# Minibinder variants against a Polyangium transcription elongation factor

Target sequence: MPEKKTIERARQDQREGKAPSTQAGEFVREEIEHVKEGKHGVKNPKQAIAIALSKARRAGVSVPPPAPGKAKERTRRQAKRDLEKGKKEGPLRKKAA

Starting binder sequence: GISERQARLYVQQIKEVIDALREYGIPYSKEMIVELFAAYNSKGLSKKEIKEMKRKLRVAWNVIVRMGPDKPVEEYAEEVMRELA

The two are predicted to dock like this:
């Protein structure tokens, strides 16, 4: 689960009209802080980025899946599942007006 | 200055992070990459040493961006060494 402060920062980014990449950047920042604090043994920067993006998507940030040909289909399907979960129940999801 | 070995390491790791961000379709920035690399390589370093590592990483980033993708690591490393000489 993303930390409350990360959700709040991403929500503020949304209110200011900032891009989904900026919002996802808050989650990457959180992963970086966790590595610095020794909280988990993420193996390398690439894996940390993947984890942060999955968290962002599940929280409702509209980070698109990797383009066709840029990632394996399994990876693209997981990103789509994360996005669907985020649209359904993510704290940062867009709500009907 | 920077040794050839260290320049090659920085270049290779920066390219790995760029590749990961592109695989997932995320826009990337120099500072995001520098902070991420530093987080994984800062164990046992002083604040001064970390600041210097980040400075050198920014130079390596600038070199990769200026020269474009798909060059041998050696070419990037030579340019990084020249700029930090």
């Amino acid at each position: 689960m993303p930390e409350k402060k990360t959700i709040e920062r991403a929500r503020q980014d949304q209110r200011e009209g900032k891009a989904p990449s900026t919002q996802a950047g808050e989650f990457v920042r959180e992963e970086i802080e966790h590595v610095k604090e020794g909280k988990h043994g993420v193996k390398n920067p690439k894996q940390a980025i993947a984890i942060a993006l999955s968290k962002a998507r599940r929280a409702g940030v509209s980070v698109p899946p990797p383009a066709p040909g840029k990632a394996k289909e399994r990876t693209r399907r997981q990103a789509k599942r994360d996005l669907e979960k985020g649209k359904k129940e993510g704290p940062l999801r867009k709500k009907a007006a | 200055g920077i040794s050839e070995r260290q320049a090659r390491l920085y270049v290779q790791q920066i390219k790995e992070v760029i590749d990961a961000l592109r695989e997932y379709g995320i826009p990337y920035s120099k500072e995001m990459i520098v902070e991420l690399f530093a987080a994984y390589n800062s164990k046992g370093l002083s604040k001064k040493e970390i600041k210097e590592m980040k400075r050198k990483l920014r130079v390596a980033w600038n070199v990769i961006v200026r020269m474009g993708p798909d060059k041998p690591v050696e070419e990037y490393a030579e340019e990084v060494m020249r700029e930090l000489a």

Every structure below, and every gain, loss or tie in binding, was computed rather than measured.

## Round 1: L36M and Y40L

The predicted binding outlook for L36M with Y40L was positive. Both mutations sat in the binder's second helix. Tyr40 had spread across target Val35, Val42, Lys43, Asn44, Pro45 and Ala48, and the smaller Leu40 kept all but Lys43 and Ala48. Met36 held on to target Ile32 and Ile49 but let go of Pro45.

A compact aliphatic side chain may have suited the valines and proline better than a bulky phenol, though neither mutation was tested alone. This variant became the parent, meaning the best design so far and the base for further mutations.

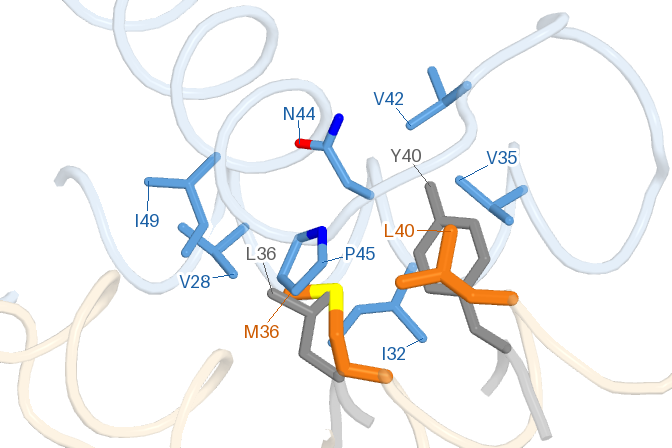
Y40L and L36M near target Ile32, Val35, Val42, Pro45 and Ile49, with old side chains in gray, new ones in orange and target residues in blue. Throughout, dashed lines are the polar contacts of just the one model drawn; the description keeps to bonds found in a majority of the models.

## Round 2: L40M

With L40M, predicted binding held steady. Met40 kept leucine's contacts with target Val35, Asn44 and Pro45 and lost the one with Val42. The two side chains are similar in size and both hydrophobic, which probably explains why either would do. The parent kept Leu40.

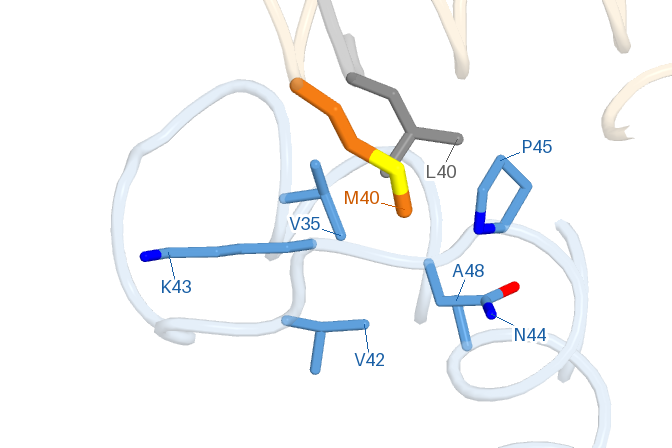
L40M beside target Val35, Val42, Asn44 and Pro45.

## Round 3: I26L

Computed affinity after I26L fell below the parent's. In the loop between the binder's first two helices, Ile26 had rested against target Val28, whereas Leu26 turned to target Leu53. Binder Met32 also lost its contact with target Arg29. Leucine is about as hydrophobic as isoleucine but branches one carbon farther out, so shape was the likely issue. Ile26 stayed.

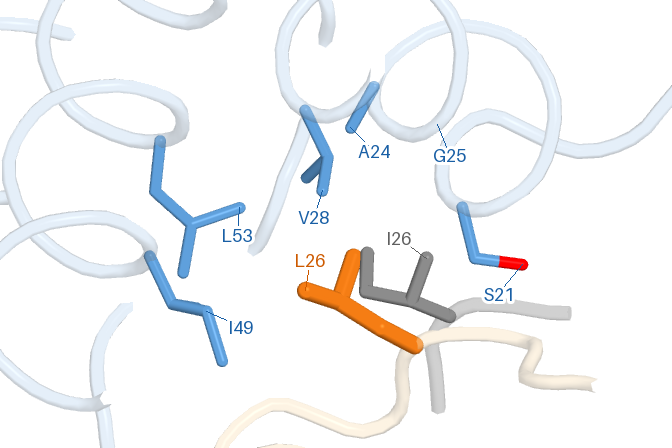
I26L among target Ser21, Ala24, Val28 and Leu53.

## Round 4: A20L and A39L

The variant carrying A20L and A39L was predicted to associate less readily than the parent. In the binder's first helix, Leu20 reached target Ile49 instead of Lys46. In the second, Leu39 met the same target residues as alanine had, Val35 and Lys36, but the nearby salt bridge between binder Glu35 and target Lys36 disappeared.

Extra bulk at position 39 may have disturbed that charge pair, although Leu20 could have shared the blame. Neither mutation was kept.

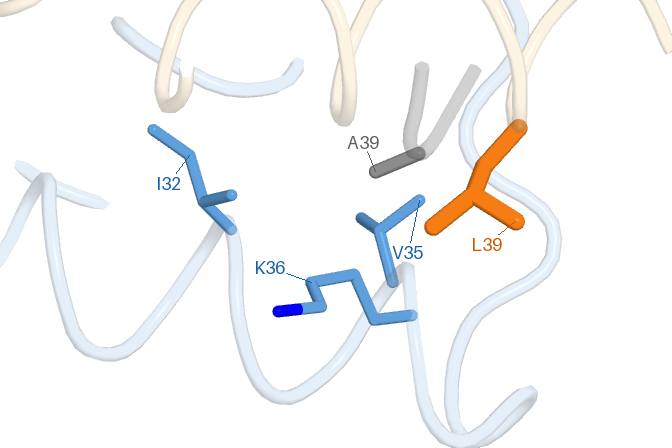
A39L facing target Ile32, Val35 and Lys36.

## Round 5: A20Q, M32L and M36R

Together, A20Q, M32L and M36R made for a far worse predicted binder. In the parent, Ala20 had touched target Lys46, Met32 target Arg29, and Met36 target Ile32 and Ile49. The variant could not be placed reliably on the target, so there were no new contacts to compare.

Arg36 was the natural suspect, because burying a charge against two isoleucines strips away its water without supplying a partner. That remained an inference, and all three mutations were dropped.

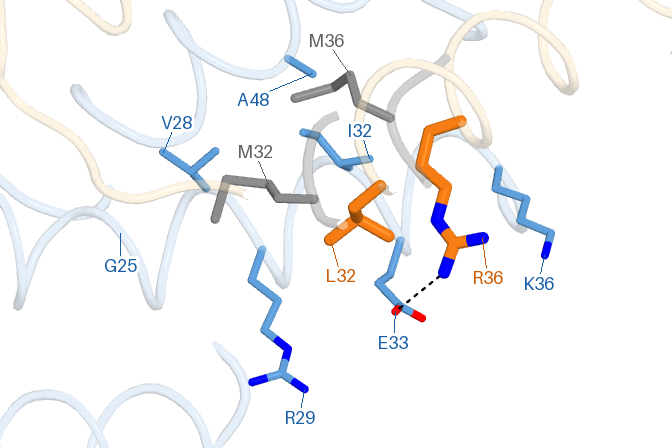
M36R and M32L shown with target Val28, Arg29, Ile32 and Lys36.

## Round 6: E16H and A39Y

For E16H with A39Y, the modelled outlook was negative. Glu16 in the binder's first helix had lain against target Pro45, while His16 only grazed target Lys46. Tyr39 found no partners beyond alanine's, target Val35 and Lys36, and its neighbour Leu40 lost target Val42. Either looser packing at position 16 or crowding by the tyrosine ring could have been responsible. The parent was unchanged.

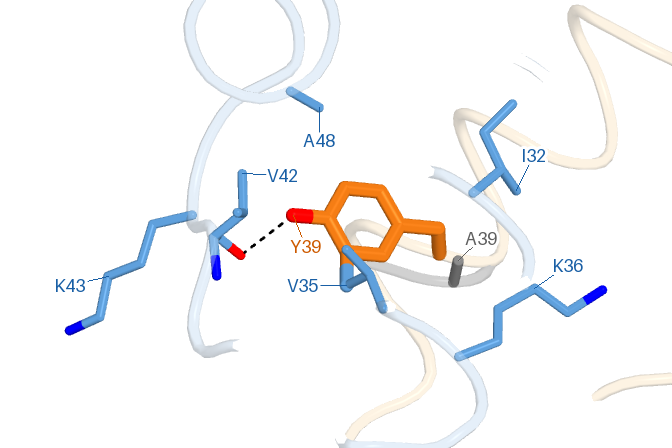
A39Y near target Val35, Lys36 and Val42.

## Round 7: V17G, A20E and M36L

With V17G, A20E and M36L, predicted binding improved. In the binder's first helix, Val17 had sat against target Pro45, and Gly17 only brushed Pro45 and Ile49. Glu20 kept alanine's contact with target Lys46 and added Ile49. Position 36 returned to leucine, keeping target Ile32 and trading Ile49 for Pro45, while binder Leu21 gained target Val28.

Removing the valine may have let the helix settle differently. Glutamate also offered a longer side chain and a negative charge near a lysine, though no salt bridge appeared. The effects could not be separated, and all three mutations went into the new parent.

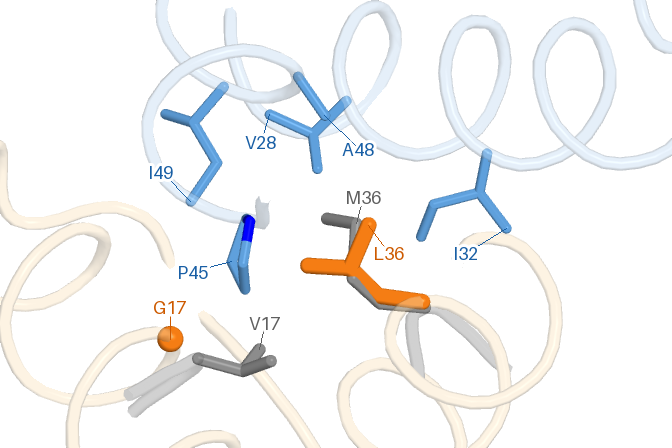
M36L and V17G beside target Val28, Ile32, Pro45 and Ile49.

## Round 8: A39E

Expected affinity after A39E stood far below the parent's. Binder Ala39 had touched both target Val35 and Lys36, but Glu39 touched only the lysine and formed no salt bridge with it. The likely cost was replacing a snug methyl group with a larger, charged one beside a hydrophobic residue. That fitted the losses in the rounds with leucine and tyrosine here, and Ala39 stayed.

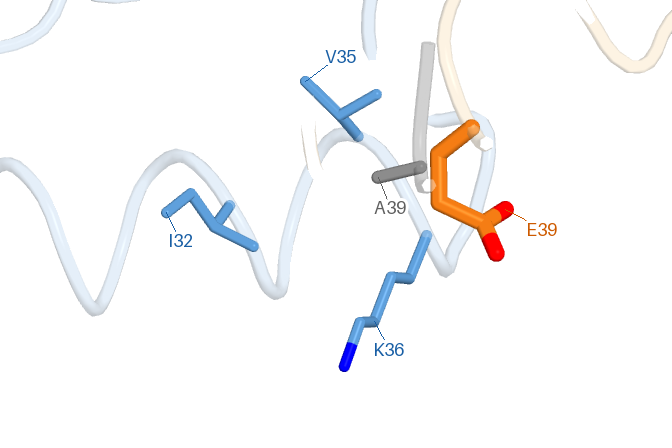
A39E opposite target Ile32, Val35 and Lys36.

## Round 9: A39L and L40V

The variant with A39L and L40V was modelled as associating far less readily than the parent. Leu39 added target Ile32 to alanine's contacts, while the shorter Val40 lost target Val35 and picked up Lys43. Binder Leu21 also came away from target Val28.

Bulk at position 39 was again suspect, but valine has less reach than leucine and is less comfortable in a helix, so both may have hurt. Neither was carried forward.

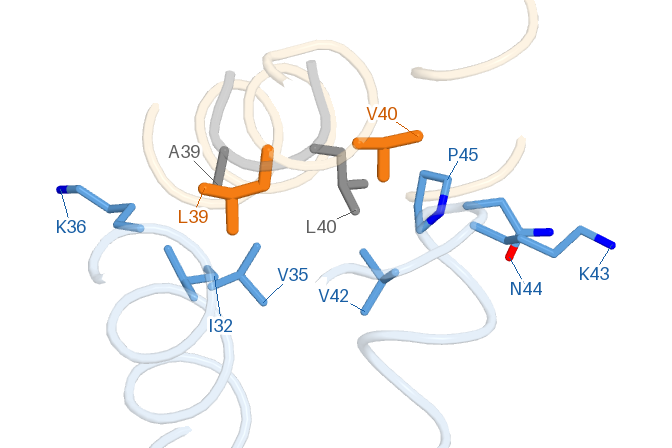
L40V and A39L with target Ile32, Val35, Lys36, Val42 and Lys43.

## Round 10: E23D and A39G

E23D with A39G made for an essentially unchanged binder in the predictions. Near the end of the binder's first helix, Asp23 turned glutamate's simple contact with target Lys70 into a salt bridge. Gly39, lacking alanine's methyl group, only skimmed target Val35 and Lys36. A gain and a loss may have cancelled, or neither mattered much. The parent retained Glu23 and Ala39.

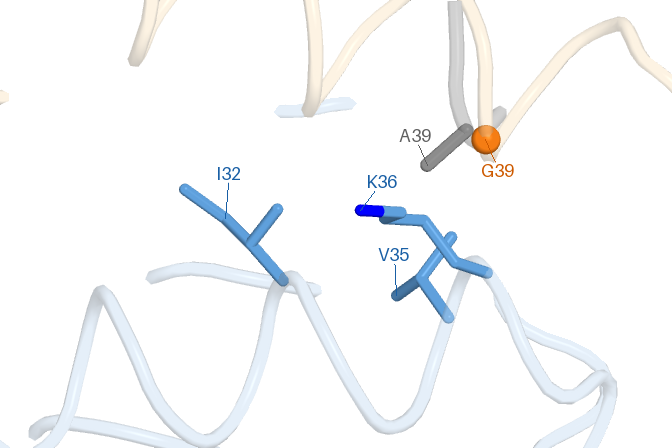
A39G next to target Ile32, Val35 and Lys36.

## Round 11: W61Y

The computed outlook for W61Y was positive. This position lay in the binder's third helix, and neither tryptophan nor tyrosine made lasting contact with the target. Elsewhere, binder Tyr24 gained target Val63 and binder Met32 gained target Val28. The smaller ring may have adjusted how the binder's helices fitted together, but no direct contact explained the gain. Tyr61 joined the parent.

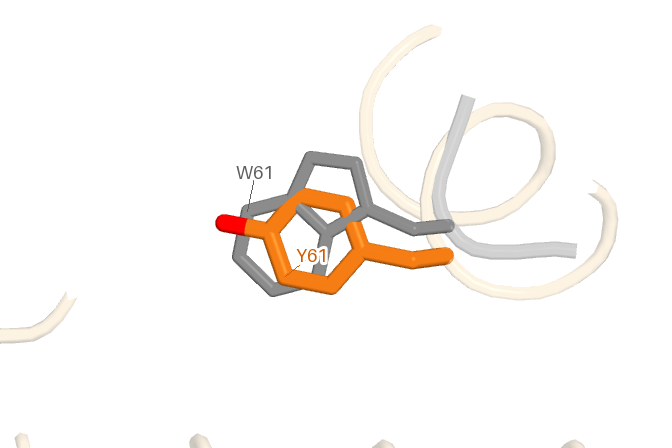
W61Y, with no target residue close enough to be drawn.

## Round 12: E16Q, E23H and Y24R

With E16Q, E23H and Y24R, all in the binder's first helix, predicted binding weakened sharply. Gln16 kept target Lys46 but lost Pro45, and His23 gave up glutamate's faint contacts with target Ala67 and Lys70. Tyr24 had covered target Leu53 and Val63, whereas Arg24 kept only Leu53 and brought its positive charge close to target Arg57.

Repulsion and lost hydrophobic packing were plausible causes, as was the removal of two acidic residues near target lysines. The set was discarded.

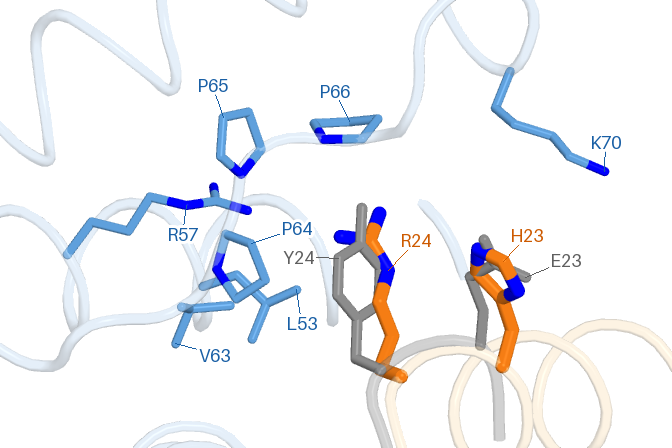
Y24R and E23H near target Leu53, Arg57, Val63 and Lys70.

## Round 13: Q12R

Predicted affinity after Q12R was level with the parent's. Neither side chain at this site in the binder's first helix engaged the target consistently, so the added charge probably had little to act on. Gln12 stayed.

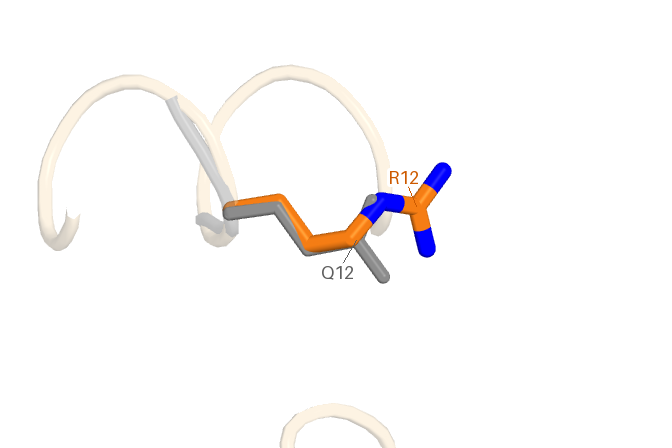
Q12R, with no target residue near enough to show.

## Round 14: F37V

The F37V variant was predicted to associate far more readily than the parent. Position 37 sat in the binder's second helix, where neither the parent's phenylalanine nor the new valine held a steady target contact. The visible change was at binder Glu16, which gained a contact with target Asn44 and a hydrogen bond to the backbone of target Lys46.

Removing the large ring may have let the binder seat itself better, bringing the carboxylate within reach of a backbone amide. That indirect mechanism was an inference, but the gain belonged to this mutation alone, and Val37 entered the parent.

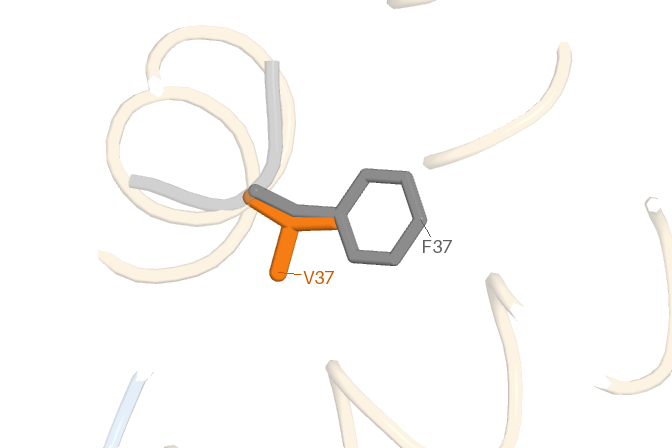
F37V, with no target residue within drawing range.

## Round 15: E20M and L40H

E20M with L40H made for a much worse binder by prediction, despite adding contacts. Met20 kept target Lys46 and Ile49 and reached Ala50. His40 kept all of leucine's partners and formed a hydrogen bond to the backbone of target Asn44.

However, binder Glu16 lost target Asn44, Pro45 and its hydrogen bond to the Lys46 backbone. The new contacts apparently did not repay that loss, and placing polar histidine against valines or removing the charge near Lys46 may have added to it. Both mutations were dropped.

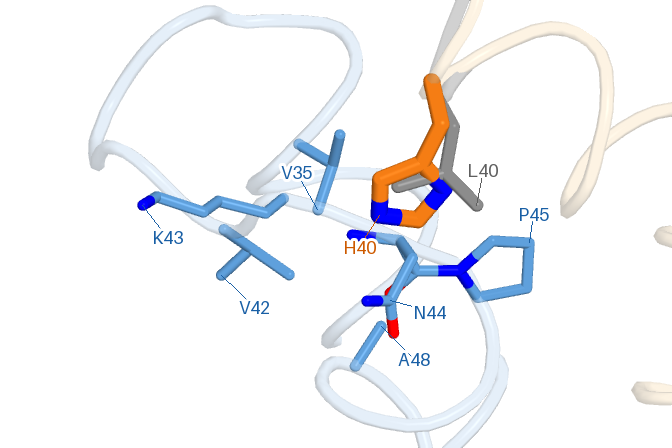
L40H beside target Val35, Val42, Asn44 and Pro45.

## Round 16: E23Q

The predicted outlook for E23Q was neutral. Binder Glu23 had only grazed target Lys70, and Gln23 lay against it more fully while giving up the charge. As with aspartate earlier, a closer contact with this loop lysine seemed to be worth little. Glu23 remained.

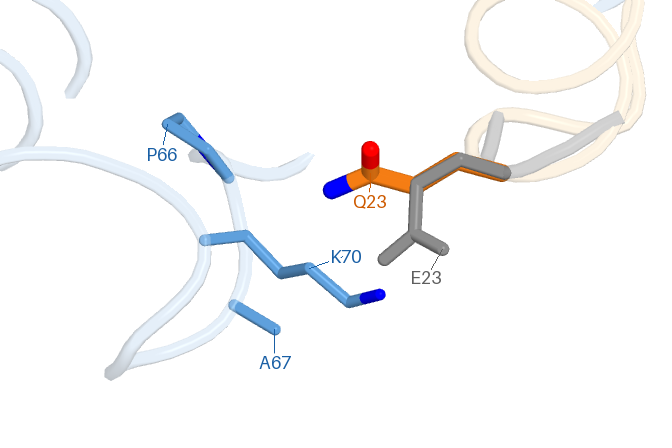
E23Q near target Pro66, Ala67 and Lys70.

## Round 17: G17A and M81K

With G17A and M81K, modelled binding stayed about the same. Ala17 rested on target Pro45, which glycine had only brushed, and position 81 in the binder's fourth helix had no lasting target contact before or after. There seemed to be room for a methyl group at position 17, but the parent was kept.

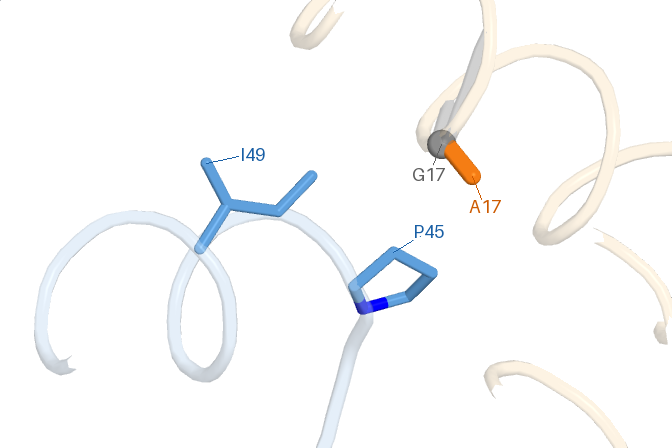
G17A facing target Pro45 and Ile49.

## What this target wants from a binder

The best design was the one from round 14, predicted to bind far better than the start. It differed by V17G, A20E, F37V, Y40L and W61Y.

Its sequence: GISERQARLYVQQIKEGIDELREYGIPYSKEMIVELVAALNSKGLSKKEIKEMKRKLRVAYNVIVRMGPDKPVEEYAEEVMRELA

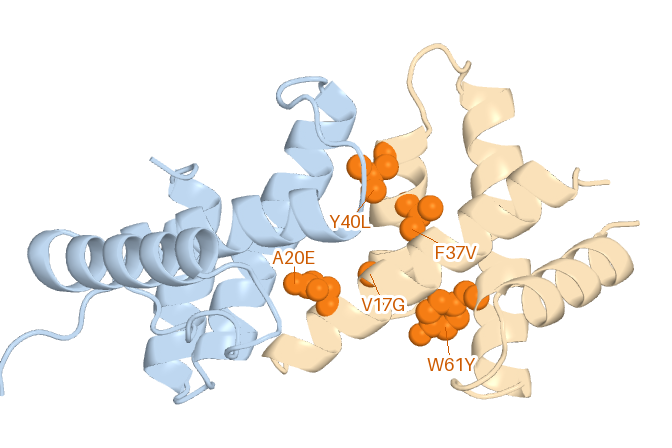
The whole final complex, with the target in pale blue, the binder in pale orange and the side chains that differ from the start as orange spheres.

The predictions favored aliphatic side chains at the centre of this confidently modelled interface. Binder Leu36 covered target Ile32, Pro45 and Ile49, and binder Leu21 met target Val28 and Ile49. Binder Leu40 lay against target Val35, Val42 and Pro45, and methionine served about equally there. Isoleucine beat leucine at binder position 26, and the best designs kept Tyr24 against target Leu53.

Acidic binder residues surrounded that centre, with Glu16 bonded to the backbone of target Lys46, Glu20 against the same lysine, and Glu35 paired with target Lys36. Small residues, alanine or glycine, fared best at binder positions 17 and 39, while positions 12, 23 and 81 tolerated some change. Val37 and Tyr61 each improved predicted binding without steadily touching the target, so smaller side chains behind the interface mattered too.

The clearest thing to avoid was a large or charged residue at binder position 39. On the less certain evidence of combined mutations, the predictions also disfavored arginine at 24 or 36, valine or histidine at 40, and replacing Glu16 or Glu20.